Interviewer: What chemical problem does this site on a Bacillales ferredoxin pose?

Designer: It mixes small residues and exposed backbone with hydrophobic patches and acidic side chains, so a minibinder must fit a shallow surface while accommodating polar groups. All structures and binding changes here are computed, with no measurement to confirm them.

Interviewer: The target sequence is: MSKYTIIDKNTCIACGTCGAIAPDIYDYDDDGIAYAILDNNKGIVKVPEEFLDDIEEACEGCPTDSLKVADKPFGNDI

The starting binder is: PPSHYYSKEIIIKIASFLVRIVKKVKDFKKFKIAIKNFLENAGDDEEIKNLLREAIKLAKKGDKKSLEKIKKNFKKILEILLN

Co-folded model of the target and the binder:
């Protein structure tokens, strides 16, 4: 199953929980705001299947719903 | 105007998630970052702050006993918040 992921950097509060559970997919910029590593937060690269459980758990735990997971690539903006 | 602290609703969500994932953590450096961010933004309650400061120290060790204690600390924080 194809999954794509992106962080809405406008709503992210820099809580830091997503990278603890999904460190291969999410990291933080200099302000602590999360971003998807694979595609520099473009949401257009398929997430490797071995990380799908991690990104779903990170998504469930995002307190502001800033972490998005979808079956199709994201557009230019979220 | 922007808040200096997370809302109570957000604090509860973060603490609940931390309880759920403490034994699933894959990156302890990022785990410590999450706990430090929580400490900085969860308000003025000294009991909560002390529980978070202890959790940061324990996360440096990362062993099973330390993770059990961290989980207990996060559960205690939830008890305080849901009082």
């Amino acid at each position: 199953m194809s999954k794509y992921t992106i962080i809405d950097k406008n709503t992210c509060i820099a809580c830091g929980t997503c990278g603890a559970i999904a460190p291969d997919i999410y990291d933080y910029d200099d302000d602590g705001i999360a971003y998807a590593i694979l595609d520099n937060n473009k949401g257009i690269v398929k997430v490797p299947e071995e990380f799908l459980d991690d990104i779903e758990e990170a998504c469930e735990g995002c307190p502001t719903d800033s972490l998005k997971v979808a079956d199709k690539p994201f557009g230019n903006d979220i | 105007p922007p808040s200096h602290y997370y809302s109570k609703e957000i604090i509860i969500k973060i603490a609940s998630f931390l309880v759920r994932i403490v034994k699933k953590v894959k990156d302890f450096k990022k785990f410590k970052i999450a706990i430090k961010n929580f400490l900085e933004n969860a308000g003025d309650d000294e009991e909560i702050k002390n529980l978070l400061r202890e959790a940061i120290k324990l996360a440096k060790k990362g062993d099973k006993k330390s993770l059990e204690k961290i989980k207990k600390n996060f559960k205690k924080i939830l008890e305080i918040l849901l009082n």

What does Lys30Glu do, in the binder's second helix?

Designer: Lys30 lies against target Gly19 and Tyr28, hydrogen-bonds to the Pro23 and Tyr26 backbone, and pairs with target Asp27. The variant is predicted to bind far worse. Glutamate keeps the packing but loses the polar bonds, and probably repels that aspartate.

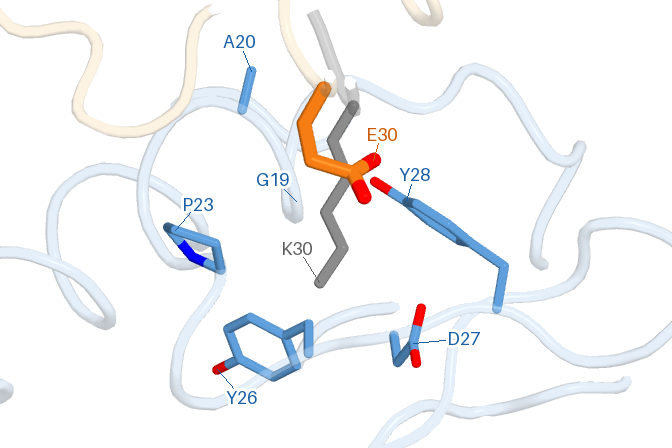
Lys30Glu near target Pro23, Tyr26 and Asp27, with the old side chain gray, the new one orange and target residues blue. Throughout, dashed lines are the polar contacts of just the one model drawn; the text counts only contacts that most of the models share.

Interviewer: What about Phe17Leu, Ile33Gly and Ala34Glu together?

Designer: Phe17, in the first helix, covers target Thr17, Glu57 and Gly61. In the second, Ile33 has no steady contact and Ala34 meets target Gly16 and Thr17. The combination is predicted to be severely damaging. No reliable pose emerges; glycine may weaken the helix, or glutamate may crowd the interface.

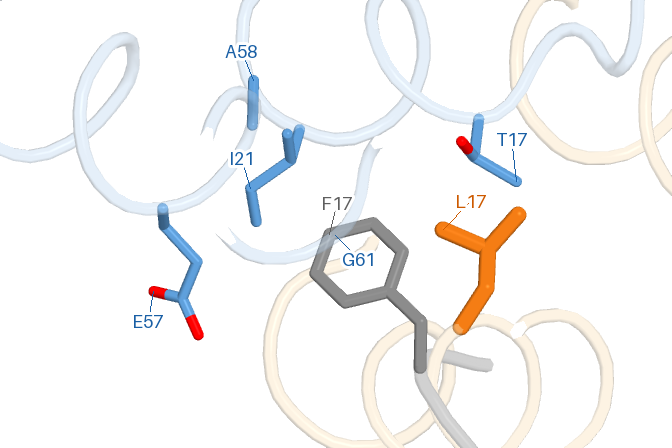
Phe17Leu, laid onto the earlier pose, near target Thr17, Glu57 and Gly61.

Interviewer: And Phe17Tyr, Leu18Phe and Asp27Asn?

Designer: Besides Phe17, these replace Leu18, which grazes target Thr17, and the binder's loop residue Asp27, which touches target Pro23 and bonds backbone to backbone with Ala20. This variant is predicted to bind worse. Tyr17 bonds to the target's Glu57 backbone, Asn27 keeps the loop contacts, and Phe18 presses on target Thr17 while Ala34 loses it. Crowding is possible, but no edit is isolated.

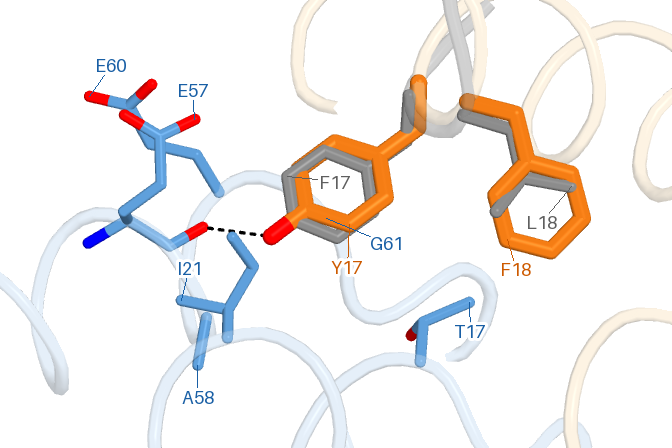
Phe17Tyr and Leu18Phe near target Thr17, Ile21 and Glu57.

Interviewer: How does Tyr6Trp fare?

Designer: Tyr6, in the loop before the first helix, rests on target Ile13. The edit is predicted to be advantageous and enters the running best. Tryptophan reaches target Cys15 as well, so its larger ring probably covers more hydrophobic surface.

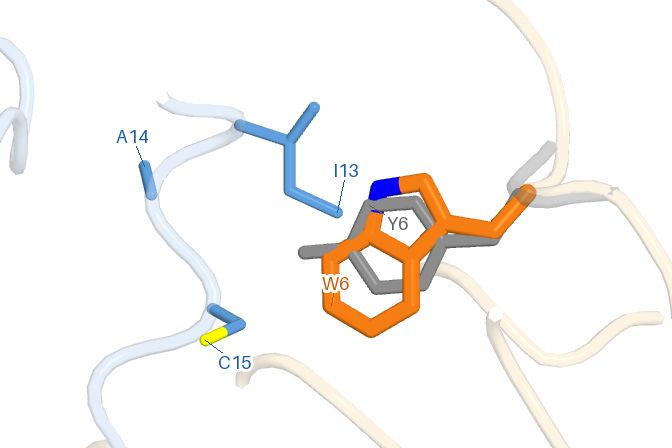
Tyr6Trp beside target Ile13, Ala14 and Cys15.

Interviewer: What follows from Phe17Leu, Arg20Pro and Lys30Pro?

Designer: They replace the ring over target Gly61, Arg20's salt bridges to target Glu57 and Glu60, and Lys30's polar network. The variant is predicted to bind much worse, with no dependable pose. Prolines likely disrupt both helices, besides removing positive charges.

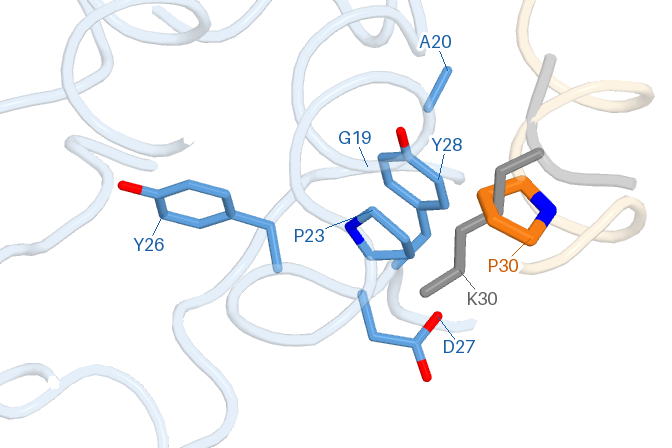
Lys30Pro near target Pro23, Tyr26 and Asp27.

Interviewer: And Ile14Met, Ile21Met and Phe31His?

Designer: In the first helix, Ile14 touches target Pro63, and Ile21 meets the target's Ile21 and Glu57. Phe31, in the second, sits on target Ala20. Together the edits are predicted to be very damaging. Both methionines shift toward target Thr17, histidine only brushes Ala20, and binder Arg20 loses its bridge to Glu57. The original hydrophobic shapes may fit more snugly.

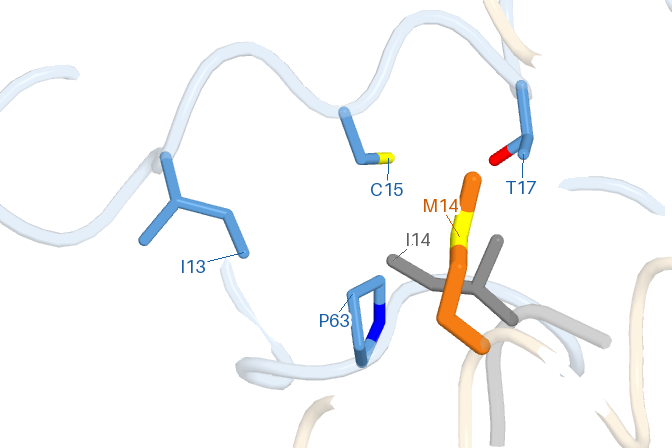
Ile14Met among target Cys15, Thr17 and Pro63.

Interviewer: What about Trp6Phe, Ile21Ala and Val25Ala?

Designer: Trp6 covers target Ile13 and Cys15, binder Ile21 meets target Ile21 and Glu57, and the loop's Val25 skims target Ala20 and Ile21. The result is predicted to bind far worse. Phe6 loses Cys15 and Ala21 loses Glu57, suggesting that the smaller side chains leave too little packing.

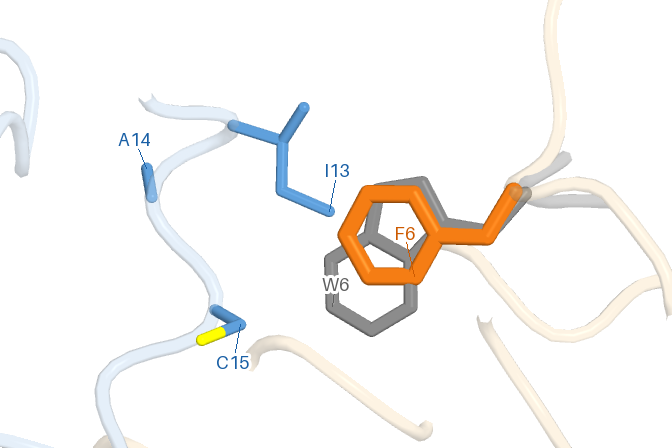
Trp6Phe beside target Ile13 and Cys15.

Interviewer: Does Ile11Leu matter?

Designer: Ile11, in the first helix, makes no lasting target contact. The swap is predicted to be tolerated, though the running best stays. Leucine also stays clear of the target, which probably explains it.

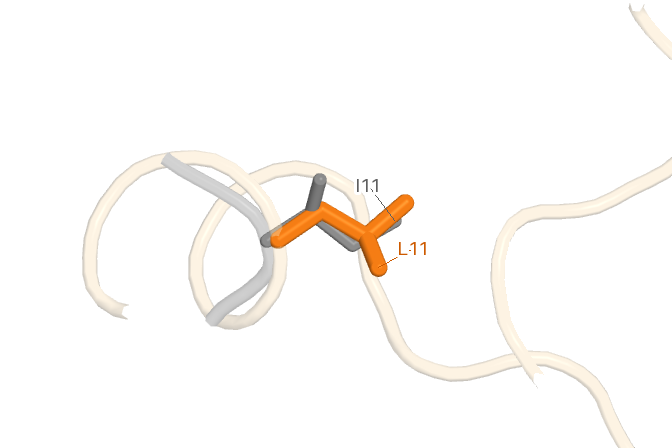
Ile11Leu, with no target residue close enough to draw.

Interviewer: And Phe17Gln?

Designer: This replaces the ring on target Thr17, Glu57 and Gly61. The variant is predicted to bind about equally well and is not kept. Glutamine still touches Thr17 and Gly61 and bonds to the Glu57 backbone, perhaps offsetting the lost ring.

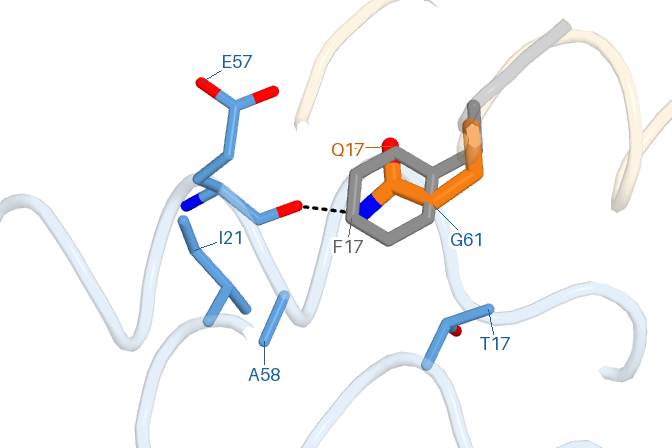
Phe17Gln near target Thr17, Glu57 and Gly61.

Interviewer: What happens with Trp6Phe, Lys24Asp and Lys30Leu?

Designer: Trp6 spans target Ile13 and Cys15, while Lys24, in the first helix, pairs with target Glu57, and Lys30 with target Asp27. The set is predicted to be highly damaging, and its pose is uncertain. Losing both lysines and adding an acid plausibly suits this acidic surface poorly.

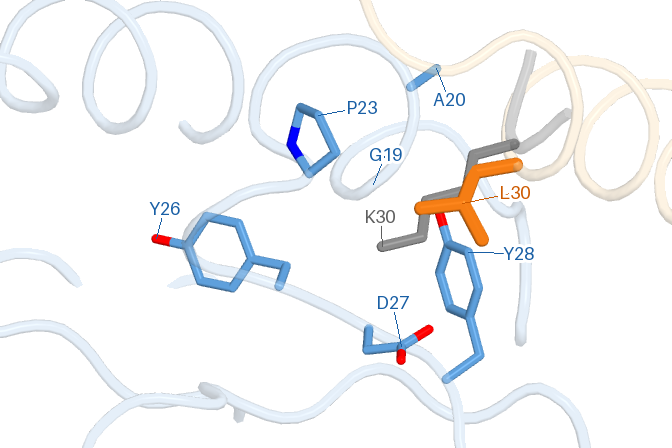
Lys30Leu near target Tyr26, Asp27 and Tyr28.

Interviewer: And Lys13Met, Arg20Leu and Lys26Arg?

Designer: Lys13, in the first helix, touches target Pro63, and Arg20 bridges to target Glu57 and Glu60. The loop's Lys26 bonds to the target's Ala20 backbone, lies on Pro23 and pairs with Asp54. This variant is predicted to bind worse. Met13 keeps Pro63, but Leu20 loses contact, and Arg26 pairs with target Asp24 and Asp54 while giving up Ala20 and Pro23. Those losses may outweigh the new pairing.

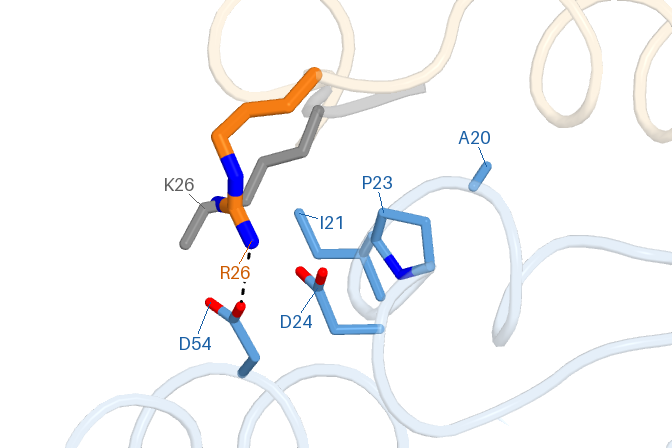
Lys26Arg near target Pro23, Asp24 and Asp54.

Interviewer: How about Phe31Leu?

Designer: Phe31 rests on target Ala20. The edit is predicted to be tolerated, without displacing the running best. Leucine hardly reaches Ala20, but binder Val25 and Lys30 now pack there, possibly compensating.

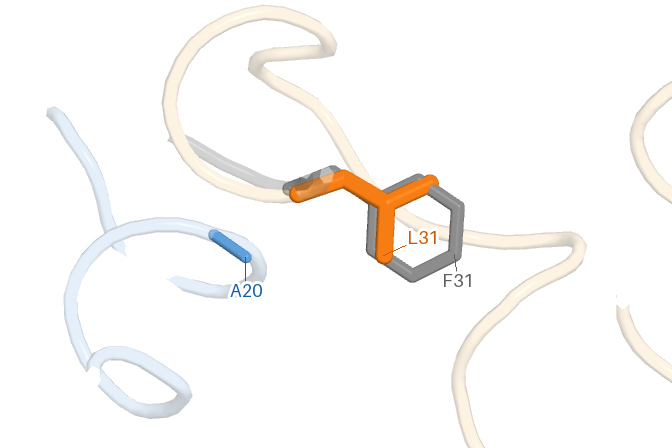
Phe31Leu beside target Ala20.

Interviewer: And Phe17Tyr alone?

Designer: Again the old ring covers target Thr17, Glu57 and Gly61. Predicted binding is essentially unchanged, so Phe17 stays. Tyrosine trades packing on Glu57 for a bond to its backbone. This suggests that Leu18Phe or Asp27Asn contributed to the earlier decline, although that variant lacked Trp6.

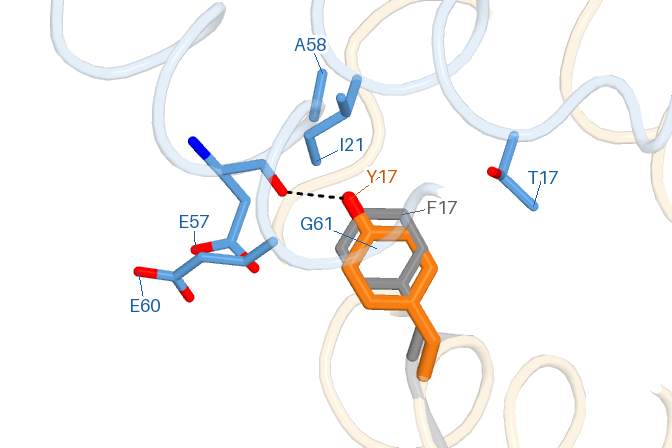
Phe17Tyr near target Thr17, Glu57 and Gly61.

Interviewer: What does Val25Leu do?

Designer: Val25 lightly touches target Ala20 and Ile21. The variant is predicted to bind worse. Leucine packs against Ala20, but binder Lys26 stops packing on target Asp54, so the extra bulk may disturb the loop.

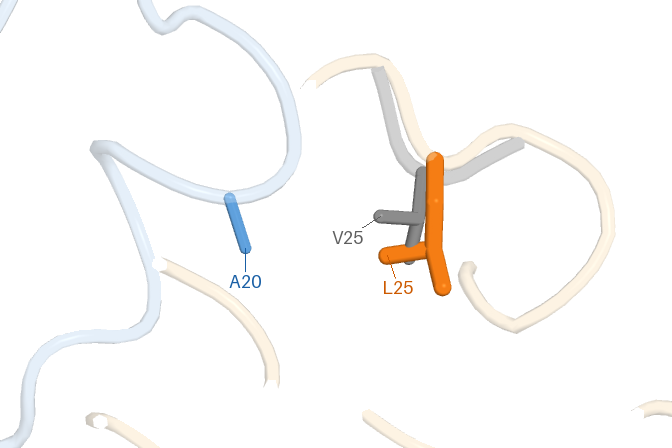
Val25Leu beside target Ala20.

Interviewer: And Asp27Ile?

Designer: The binder's Asp27 lies against target Pro23. This edit is predicted to be damaging. Isoleucine keeps that contact, but binder Lys26 loses its backbone bond to target Ala20, and Lys30 leaves target Tyr28. A branched hydrophobic residue may distort this turn.

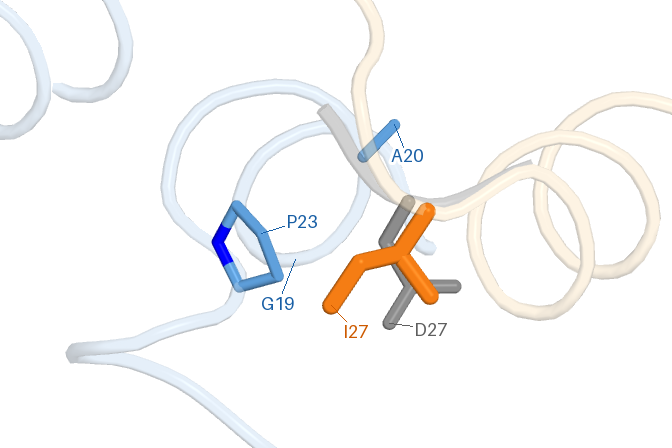
Asp27Ile near target Gly19, Ala20 and Pro23.

Interviewer: What about Ile10Trp, Lys13Trp and Lys26Tyr?

Designer: In the first helix, Ile10 touches target Ile13 and Lys13 touches Pro63; Lys26 holds target Ala20, Pro23 and Asp54. The variant is predicted to bind far worse. The pose shifts, Trp13 meets target Cys15, and neither Trp10 nor Tyr26 finds steady contact. Added bulk and the lost salt bridge may both contribute.

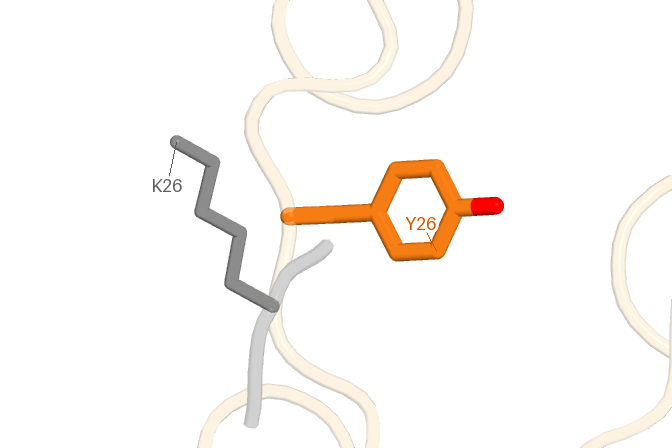
Lys26Tyr, with the old binder laid onto the new pose and no target residue close enough to draw.

Interviewer: And Phe17His, Asp27Ser and Asn37Arg?

Designer: Phe17 covers target Thr17, Glu57 and Gly61, and binder Asp27 touches Pro23. Asn37, in the second helix, bonds to the target's Ala14 and Cys15 backbone. This variant is predicted to bind better and becomes the running best. His17 hydrogen-bonds to the Glu57 side chain and the Glu57 and Gly61 backbone. Ser27 makes a backbone bond with target Ala20, and Arg37 keeps the Ala14 bond while packing on target Ala14 and Gly32. Better polar pairing and a more positive charge may help, but no single edit can take the credit.

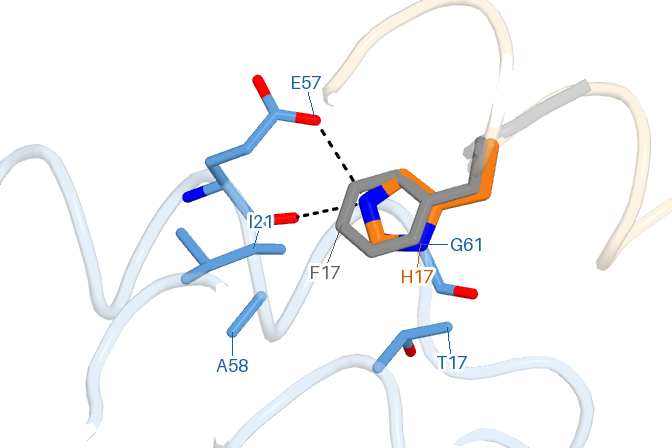
Phe17His near target Thr17, Glu57 and Gly61.

Interviewer: Which design is best overall?

Designer: The one carrying Tyr6Trp, Phe17His, Asp27Ser and Asn37Arg. It is predicted to bind far better than the start, with a confidently modelled interface.

Its sequence is: PPSHYWSKEIIIKIASHLVRIVKKVKSFKKFKIAIKRFLENAGDDEEIKNLLREAIKLAKKGDKKSLEKIKKNFKKILEILLN

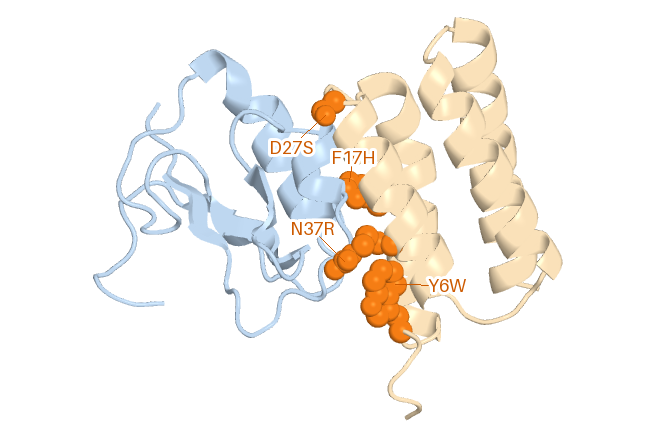
The final complex, with the target pale blue, the binder pale orange and side chains differing from the start as orange spheres.

Interviewer: So what does this target want from a binder?

Designer: The predictions favor tryptophan at binder position 6, over target Ile13 and Cys15, and lysine at 30, facing exposed backbone and target Asp27. Evidence from combined edits also supports isoleucines at 14 and 21 and positive side chains at 20, 24 and 26, facing target Glu57 and Asp54. Position 17 accepts an aromatic ring or a hydrogen-bond donor; histidine offers both and is favored alongside Ser27 and Arg37. Positions 11 and 31 tolerate leucine. The predictions argue against an acid at 30, extra bulk at 25 and isoleucine at 27, and, less directly, against helix prolines or large aromatics at 10, 13 and 26.